Q: What is this target, and where does the starting binder sit on it? These are the two sequences.
Target, uL18: MSSGKKYTVMYRRKMERKTNYRKRVKYLSSRIPRVVIRNHTNNIILQLILFNNDHDQVIITTHSSQLKKFGWPYHRGNIPSAYLSGYLFGKKIINKKINKVVIDLGIFSPNKKSRPYAAIKGLIDAGVETNQSNEKIFPDKSKIHGDHIRDYFTKINAINKIQFSTYQQKNLDMNKIGVVVDQIKSIIDKEK
Starting binder: DEKALLNFAQQSMNLYDDAATLEEFERDVDELLARFKEKVHDPKLREMARQIAEALKEMYRNQ

A: The target is uL18, an archaeal protein of the large ribosomal subunit, where it helps hold the 5S ribosomal RNA; the sequence may be only one domain. The site combines a helical stretch, running roughly from target His148 to Phe164, with nearby loops around target Thr41, His75 and Asn111. The binder is a 63-residue minibinder with three helices. Helix 1 makes most of the contacts, helix 3 makes the rest, and helix 2 makes none that last. All structures and binding changes here are computed by a model that scores predicted interfaces; none is measured.

Q: The first mutant combines four mutations: Glu2 to Ile, Leu6 to Ile and Tyr16 to Ile on helix 1, and Glu58 to Arg on helix 3. How does it compare with the parent sequence?

A: Predicted binding is far weaker, so the parent sequence stays. There, Glu2 hydrogen-bonds to target Ser165, Leu6 lies against target Phe164, Tyr16 touches target His148, and Glu58 forms a salt bridge with target Lys155. The mutant has no reliable modelled pose, so its new contacts can't be read. Arg58 would set positive charge near positive Lys155, a plausible problem, but the four mutations can't be separated.

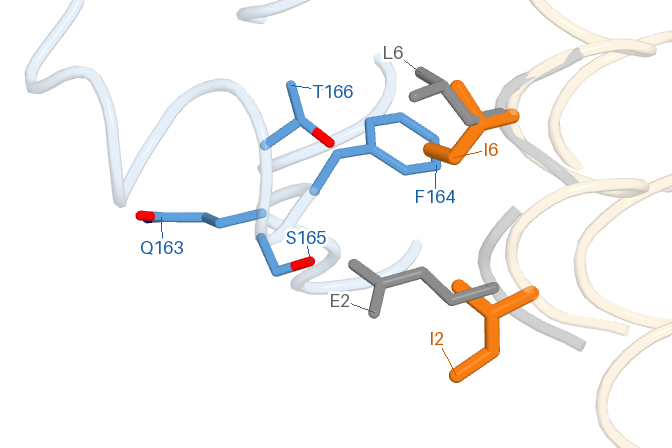
Glu2 to Ile and Leu6 to Ile, laid onto the earlier pose, near target Gln163, Phe164, Ser165 and Thr166; old side chains are gray, new ones orange, target residues blue. These views use one predicted model apiece and draw its polar contacts as dashes; the discussion ignores those that don't recur across predictions.

Q: What does Glu2 to Tyr do alone, at the start of helix 1?

A: Predicted binding is about unchanged, and the parent sequence is kept. Glu2's hydrogen bonds to target Ser165 disappear, and Tyr2 only grazes target Ile162 and Ser165. Elsewhere, binder Gln10 gains a hydrogen bond to target His75, Glu24 gains one to target Asn111, and Met59 touches target Asp151. These gains may offset the loss.

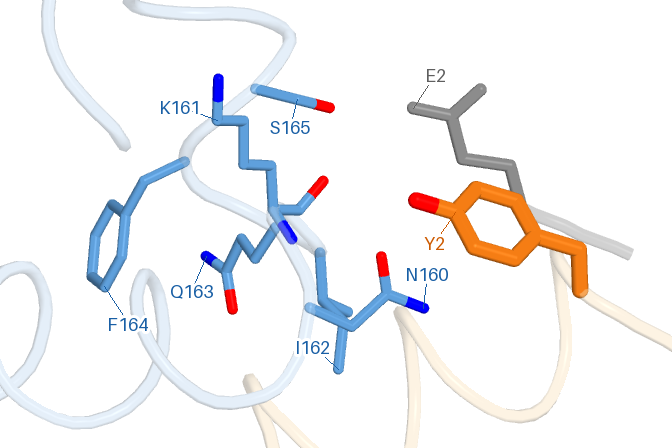
Glu2 to Tyr, with target Asn160, Lys161, Ile162, Gln163, Phe164 and Ser165.

Q: And Ala19 to Leu, in the loop after helix 1?

A: The model sees no real change, so the mutation isn't carried forward. Ala19 has only slight contact with target Asn111, and so does Leu19. Binder Asp17 gains a hydrogen bond to the backbone of target Ile79, while Gln11, Asn14 and Asp18 lose contacts with target Thr41, Arg115 and Ser114. The larger nonpolar side chain probably finds little surface to cover.

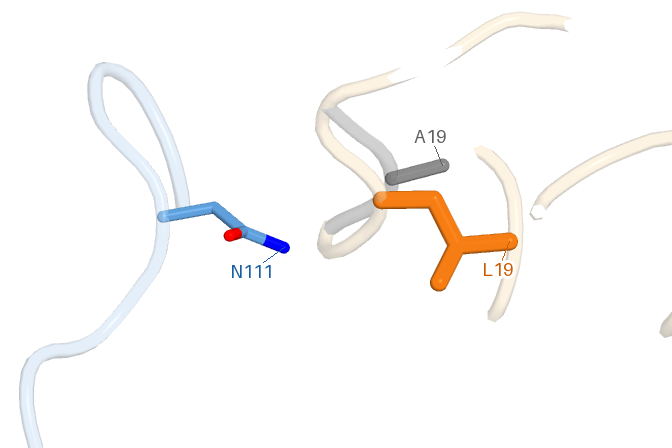
Ala19 to Leu, beside target Asn111.

Q: Next is Gln10 to Trp, on helix 1. Does an aromatic side chain suit that position?

A: Yes: this mutation is predicted to boost binding by a large margin, and the mutant becomes the parent sequence. Gln10 touches only target His75. Trp10 reaches His75, Asn78, Ile149, Phe153, Tyr167 and Met174, and also hydrogen-bonds to Tyr167. Binder Asn14 and Asp18 gain hydrogen bonds to the Gly77 backbone and to Asn39, though Tyr16 loses His148 and Asp18 loses Ser114. A broad aromatic side chain likely suits this largely nonpolar and aromatic patch.

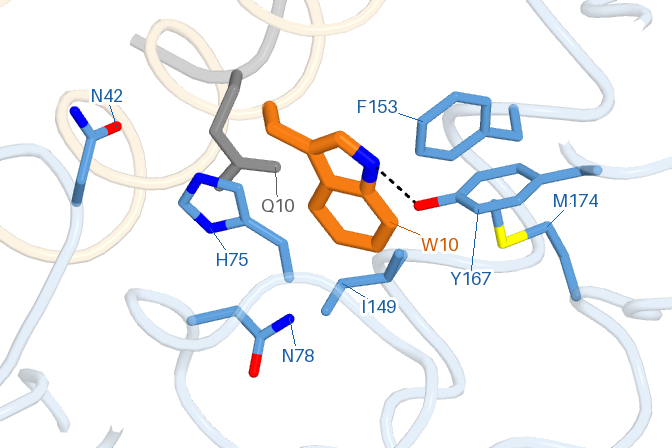
Gln10 to Trp, with target Asn42, His75, Asn78, Ile149, Phe153, Tyr167 and Met174.

Q: With Trp10 in the parent sequence, what does Leu6 to Met do?

A: Predicted binding stays level, and Leu6 is retained. Both side chains lie against target Phe153, Phe164 and Tyr167, which fits their similar size and nonpolar character. Binder Leu5 loses target Phe164 and Met48 loses target Ile162, without a visible penalty.

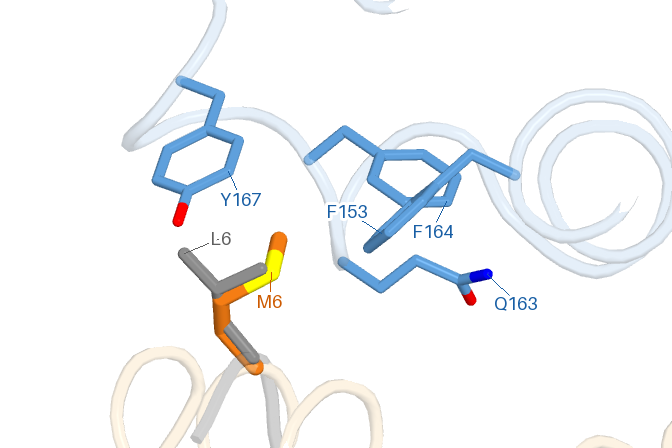
Leu6 to Met, with target Phe153, Gln163, Phe164 and Tyr167.

Q: What about Asp28 to Glu, on helix 2?

A: The prediction is neutral, so the parent sequence stands. Neither side chain keeps a lasting contact with the target. The negative charge is also preserved, so little reason for a change is apparent.

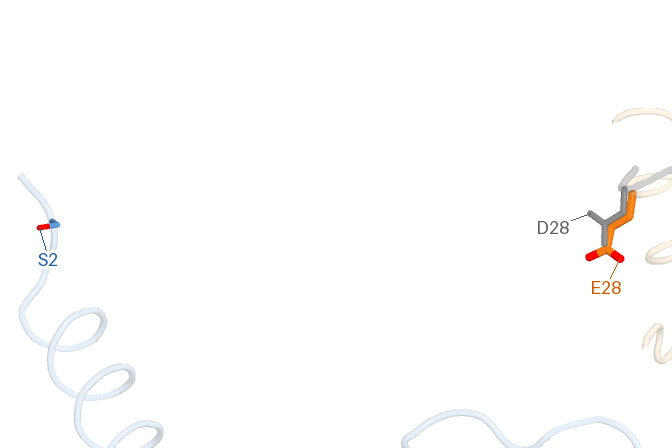
Asp28 to Glu, with target Ser2.

Q: Arg35 to Gln, also on helix 2, removes a positive charge. Does that matter?

A: Not noticeably: predicted binding is unchanged and Arg35 remains. Neither residue holds a steady target contact. Binder Glu2 loses its hydrogen bonds to target Ser165 in this model, yet the result holds, as it does with Tyr2. Those bonds may therefore contribute little.

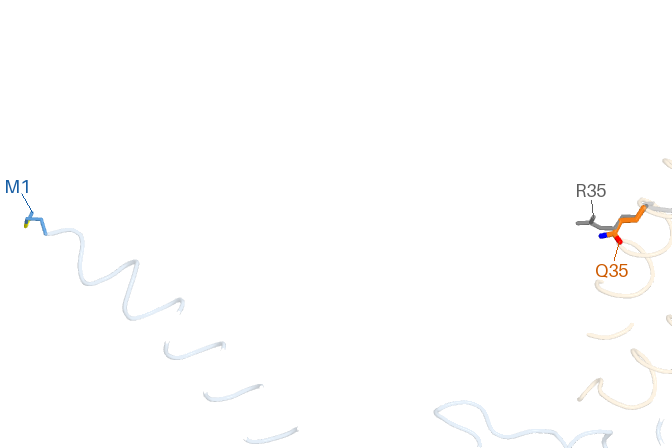
Arg35 to Gln, with target Met1.

Q: Does Ala19 to Met fare differently from the leucine tried there?

A: No, there is neither a predicted gain nor a predicted loss, and Ala19 stays. Met19 still makes only slight contact with target Asn111. The pose shifts: binder Glu2 and Leu6 move against target Ile162, and Leu6 also meets Gln163, while Glu2 loses its bonds to Ser165 and Leu5 loses Phe164. As with leucine, the added nonpolar bulk appears to have little to cover.

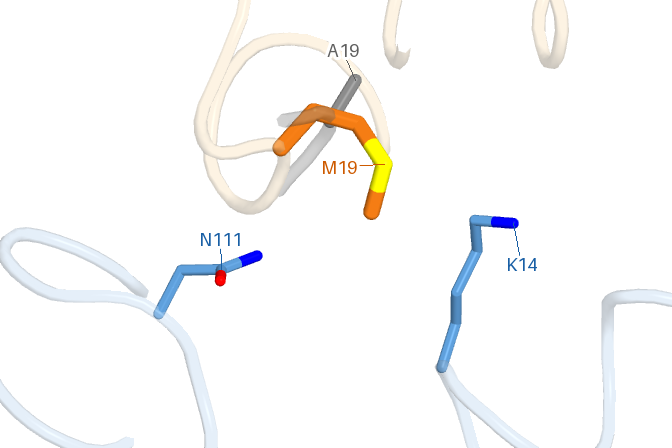
Ala19 to Met, with target Lys14 and Asn111.

Q: And the branched option, Ala19 to Ile?

A: Again predicted binding is essentially the same, so the parent sequence is kept. Ile19 has the same faint contact with target Asn111, and the only listed gain is binder Ala9 touching target Tyr152. Three nonpolar replacements now agree that this position is insensitive to added size.

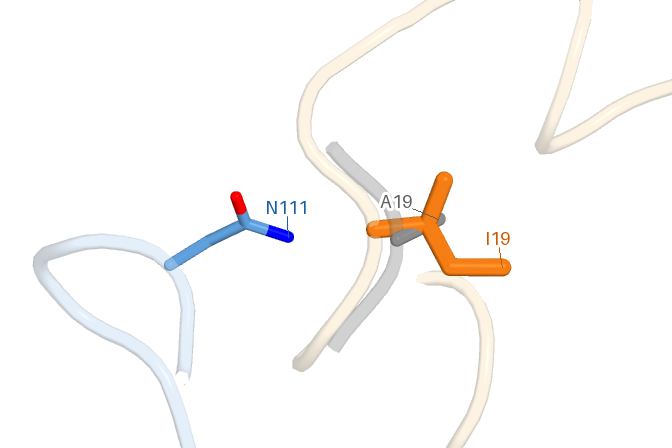
Ala19 to Ile, beside target Asn111.

Q: Asn14 sits mid-helix 1, facing the target's loops. What if it becomes Leu?

A: Predicted binding is much weaker, and the mutation is dropped. Asn14 hydrogen-bonds to the backbone of target Thr41 and Gly77 and rests against Arg115. Leu14 touches all three but makes no hydrogen bonds. Binder Asp17 gains a bond to the Ile79 backbone, while Trp10 loses Asn78. A likely reason is that leucine sets nonpolar bulk against polar groups it can't bond to.

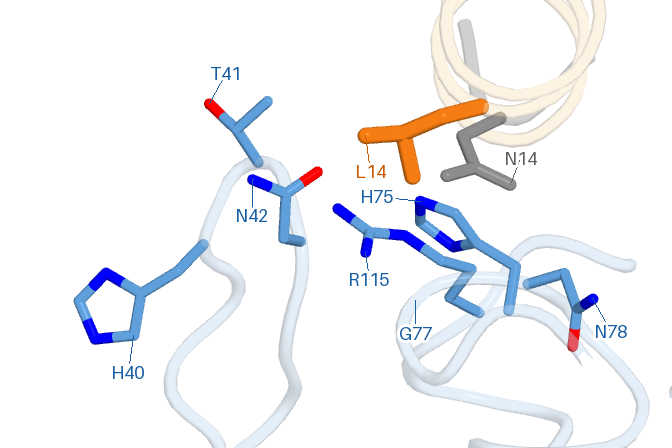
Asn14 to Leu, with target His40, Thr41, Asn42, His75, Gly77, Asn78 and Arg115.

Q: Gln51 is on helix 3. What does Gln51 to Met change?

A: Predicted binding is unchanged, so Gln51 stays. Gln51 touches target Asn160, whereas Met51 touches target Ile159. Binder Glu2 also loses its hydrogen bonds to target Ser165. Exchanging a polar contact for a nonpolar one seems to balance out.

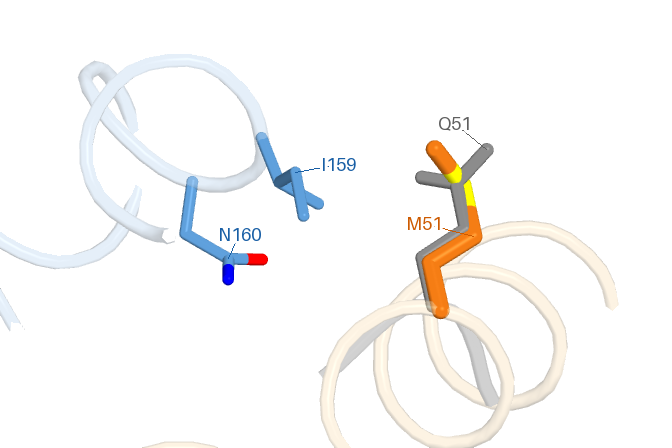
Gln51 to Met, with target Ile159 and Asn160.

Q: Another mutant has four mutations: Asp17 to Ala at the end of helix 1, Ala20 to Asp in the loop, and Ala55 to Ser and Leu56 to Ala on helix 3. How does it do?

A: It is predicted to diminish binding clearly, and the parent sequence remains. Asp17's hydrogen bond to target His148 and contact with Ile79 vanish, as does residue 20's contact with Asn111. Residue 55 trades Lys155 for Ile159 and a hydrogen bond to Asn160. Ala56 keeps only a trace of Leu56's contact with Tyr152. The pose shifts too, with Leu5, Trp10 and Met13 reaching target Tyr167, Tyr74 and Phe153, while Glu2 loses Ser165 and Leu5 loses Phe164. Lost polar and nonpolar contacts could both contribute, but no single mutation can be blamed.

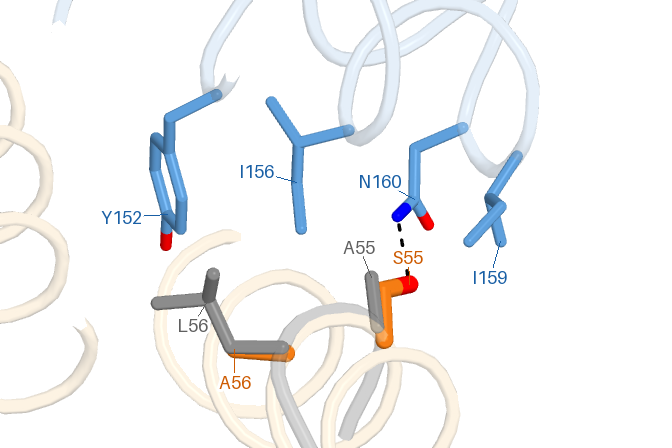
Ala55 to Ser and Leu56 to Ala, the old binder laid onto the new pose, with target Tyr152, Ile156, Ile159 and Asn160.

Q: Back at position 51, what does Gln51 to Lys do?

A: There is a plain predicted gain, and this mutant becomes the parent sequence. Lys51 leaves target Asn160 for Ile159. The pose shifts, bringing binder Glu2 and Leu6 against target Ile162, and Leu6 against Gln163, at the cost of Glu2's bonds to Ser165 and Leu5's contact with Phe164. These contacts don't explain the gain: Met51 also reaches Ile159 without improvement. Lysine's positive charge may matter, but no listed contact shows how.

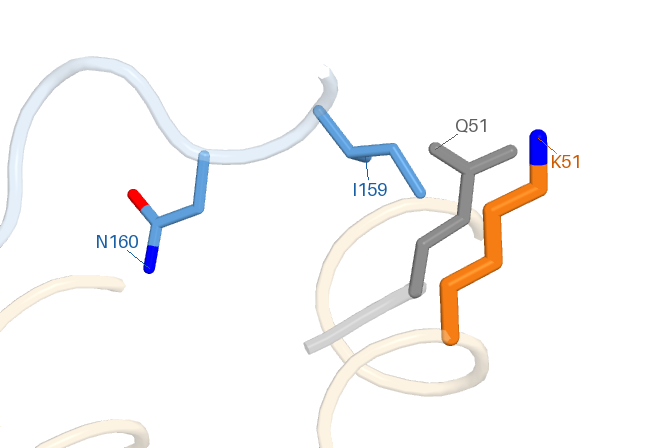
Gln51 to Lys, with target Ile159 and Asn160.

Q: With Lys51 in place, does Ala55 to Val add useful bulk on helix 3?

A: Predicted binding is no different, so Ala55 is kept. Ala55 only brushes target Lys155 and Ile156, while Val55 settles against both and Tyr152. However, binder Glu58 loses its salt bridge with target Lys155. The extra nonpolar contact may be offset by the lost charge pairing.

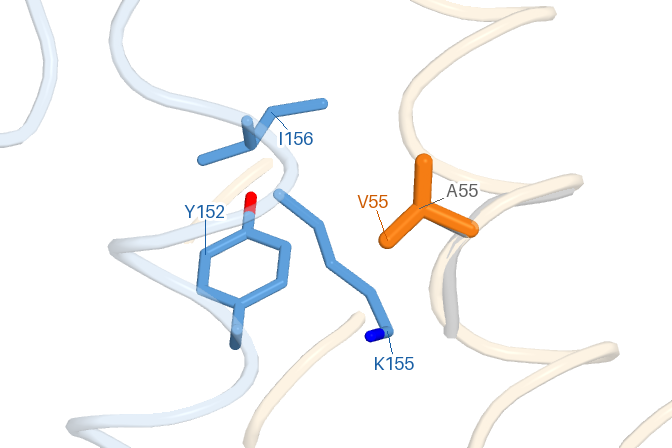
Ala55 to Val, with target Tyr152, Lys155 and Ile156.

Q: The next mutant joins Glu2 to Leu and Gln11 to Glu on helix 1, Phe25 to Leu on helix 2, and Ile52 to Ala on helix 3. What happens?

A: Predicted binding is clearly stronger, and all four mutations enter the parent sequence. Leu2 loses Glu2's contact with target Ile162. Glu11 exchanges Thr41 for contact and a hydrogen bond with Asn42. Position 25 has no steady contact before or after. Ala52 keeps Ile156 but loses Asn160 and the side-chain contact with Tyr152, to which its backbone now hydrogen-bonds. In the shifted pose, Leu5 and Leu6 regain Phe164 and Leu6 meets Phe153, while Leu6 leaves Ile162 and Gln163, and Ala9 leaves Gln163. The polar match at Glu11 may help, but the gain belongs to the set.

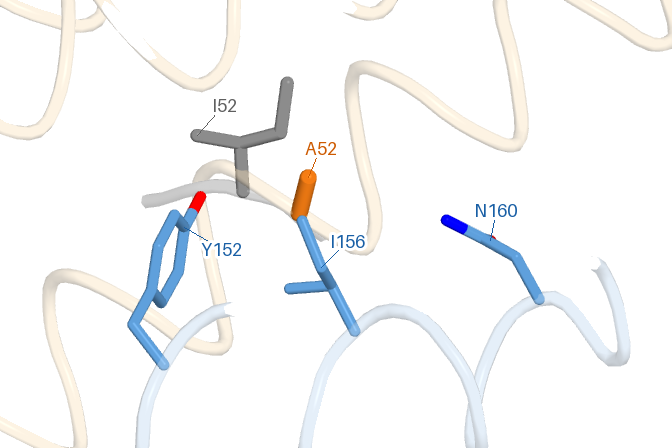
Ile52 to Ala, with target Tyr152, Ile156 and Asn160.

Q: From that parent sequence, what do Leu2 to Phe, Leu6 to Asn and Asn14 to Ala on helix 1 do, together with Ala53 to Phe on helix 3?

A: Overall, predicted binding is unchanged, so none is adopted. Phe2 gains only a light touch on target Gln163, and Asn6 weakens the contacts with Phe153 and Phe164. Ala14 loses the hydrogen bonds to Asn42 and the Thr41 backbone, keeping contact with Thr41 but not Gly77. Residue 53 makes only marginal contact with Tyr152 either way. Ala9 reaches Phe164 and Glu11 reaches Thr41, which may compensate. Opposing effects could be hidden in this combination.

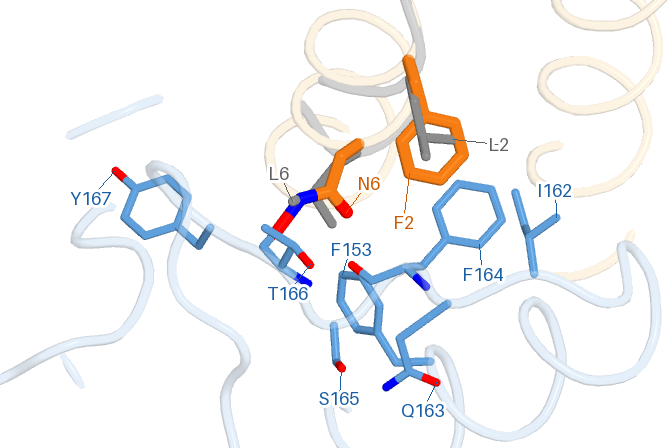
Leu6 to Asn and Leu2 to Phe, with target Phe153, Ile162, Gln163, Phe164, Ser165, Thr166 and Tyr167.

Q: And Leu2 to Ile alone?

A: It brings no predicted change, and Leu2 stays. Ile2 gains contact with target Tyr167, which Leu2 lacks, but binder Leu6 loses target Phe153. One nonpolar contact seems to replace another.

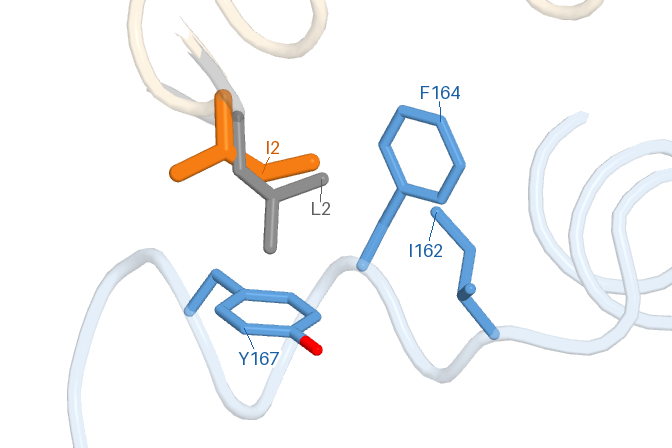
Leu2 to Ile, with target Ile162, Phe164 and Tyr167.

Q: Which design is best overall?

A: It is the parent sequence carrying Leu2, Trp10, Glu11, Leu25, Lys51 and Ala52, with predicted binding far stronger than the starting design's.
Final binder: DLKALLNFAWESMNLYDDAATLEELERDVDELLARFKEKVHDPKLREMARKAAEALKEMYRNQ

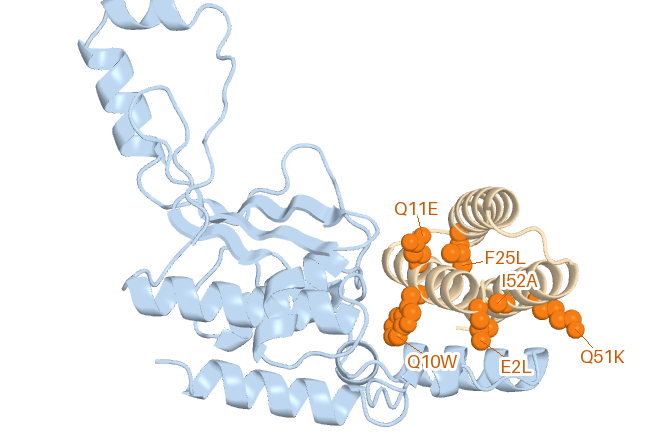
The whole final complex, target pale blue and binder pale orange, with side chains that differ from the start as orange spheres.

Q: So what does this target want from a binder?

A: The predictions favor a broad aromatic side chain at binder position 10, where Trp10 meets target His75, Ile149, Phe153 and Met174. Nearby, Leu5 and Leu6 offer nonpolar contact to target Phe164; methionine serves equally well at 6, and asparagine there is tested only in a neutral combination.

Position 14 favors asparagine over leucine facing the polar loops, although alanine passes within that same combination. Asp18, never varied, pairs its charge with target Arg115. Keeping Asp17 and Leu56 looks prudent, since losing both coincides with a weaker prediction. So does avoiding positive charge at position 58, near target Lys155, though that evidence also comes from a combination.

On helix 3, position 51 favors lysine over glutamine or methionine, for reasons the contacts leave open. Alanine is acceptable at 52 within an improved set, and valine at 55 adds nothing. Extra bulk at 19 brings no gain, position 2 tolerates varied side chains, and the changes tried at 28 and 35, away from the interface, make no difference.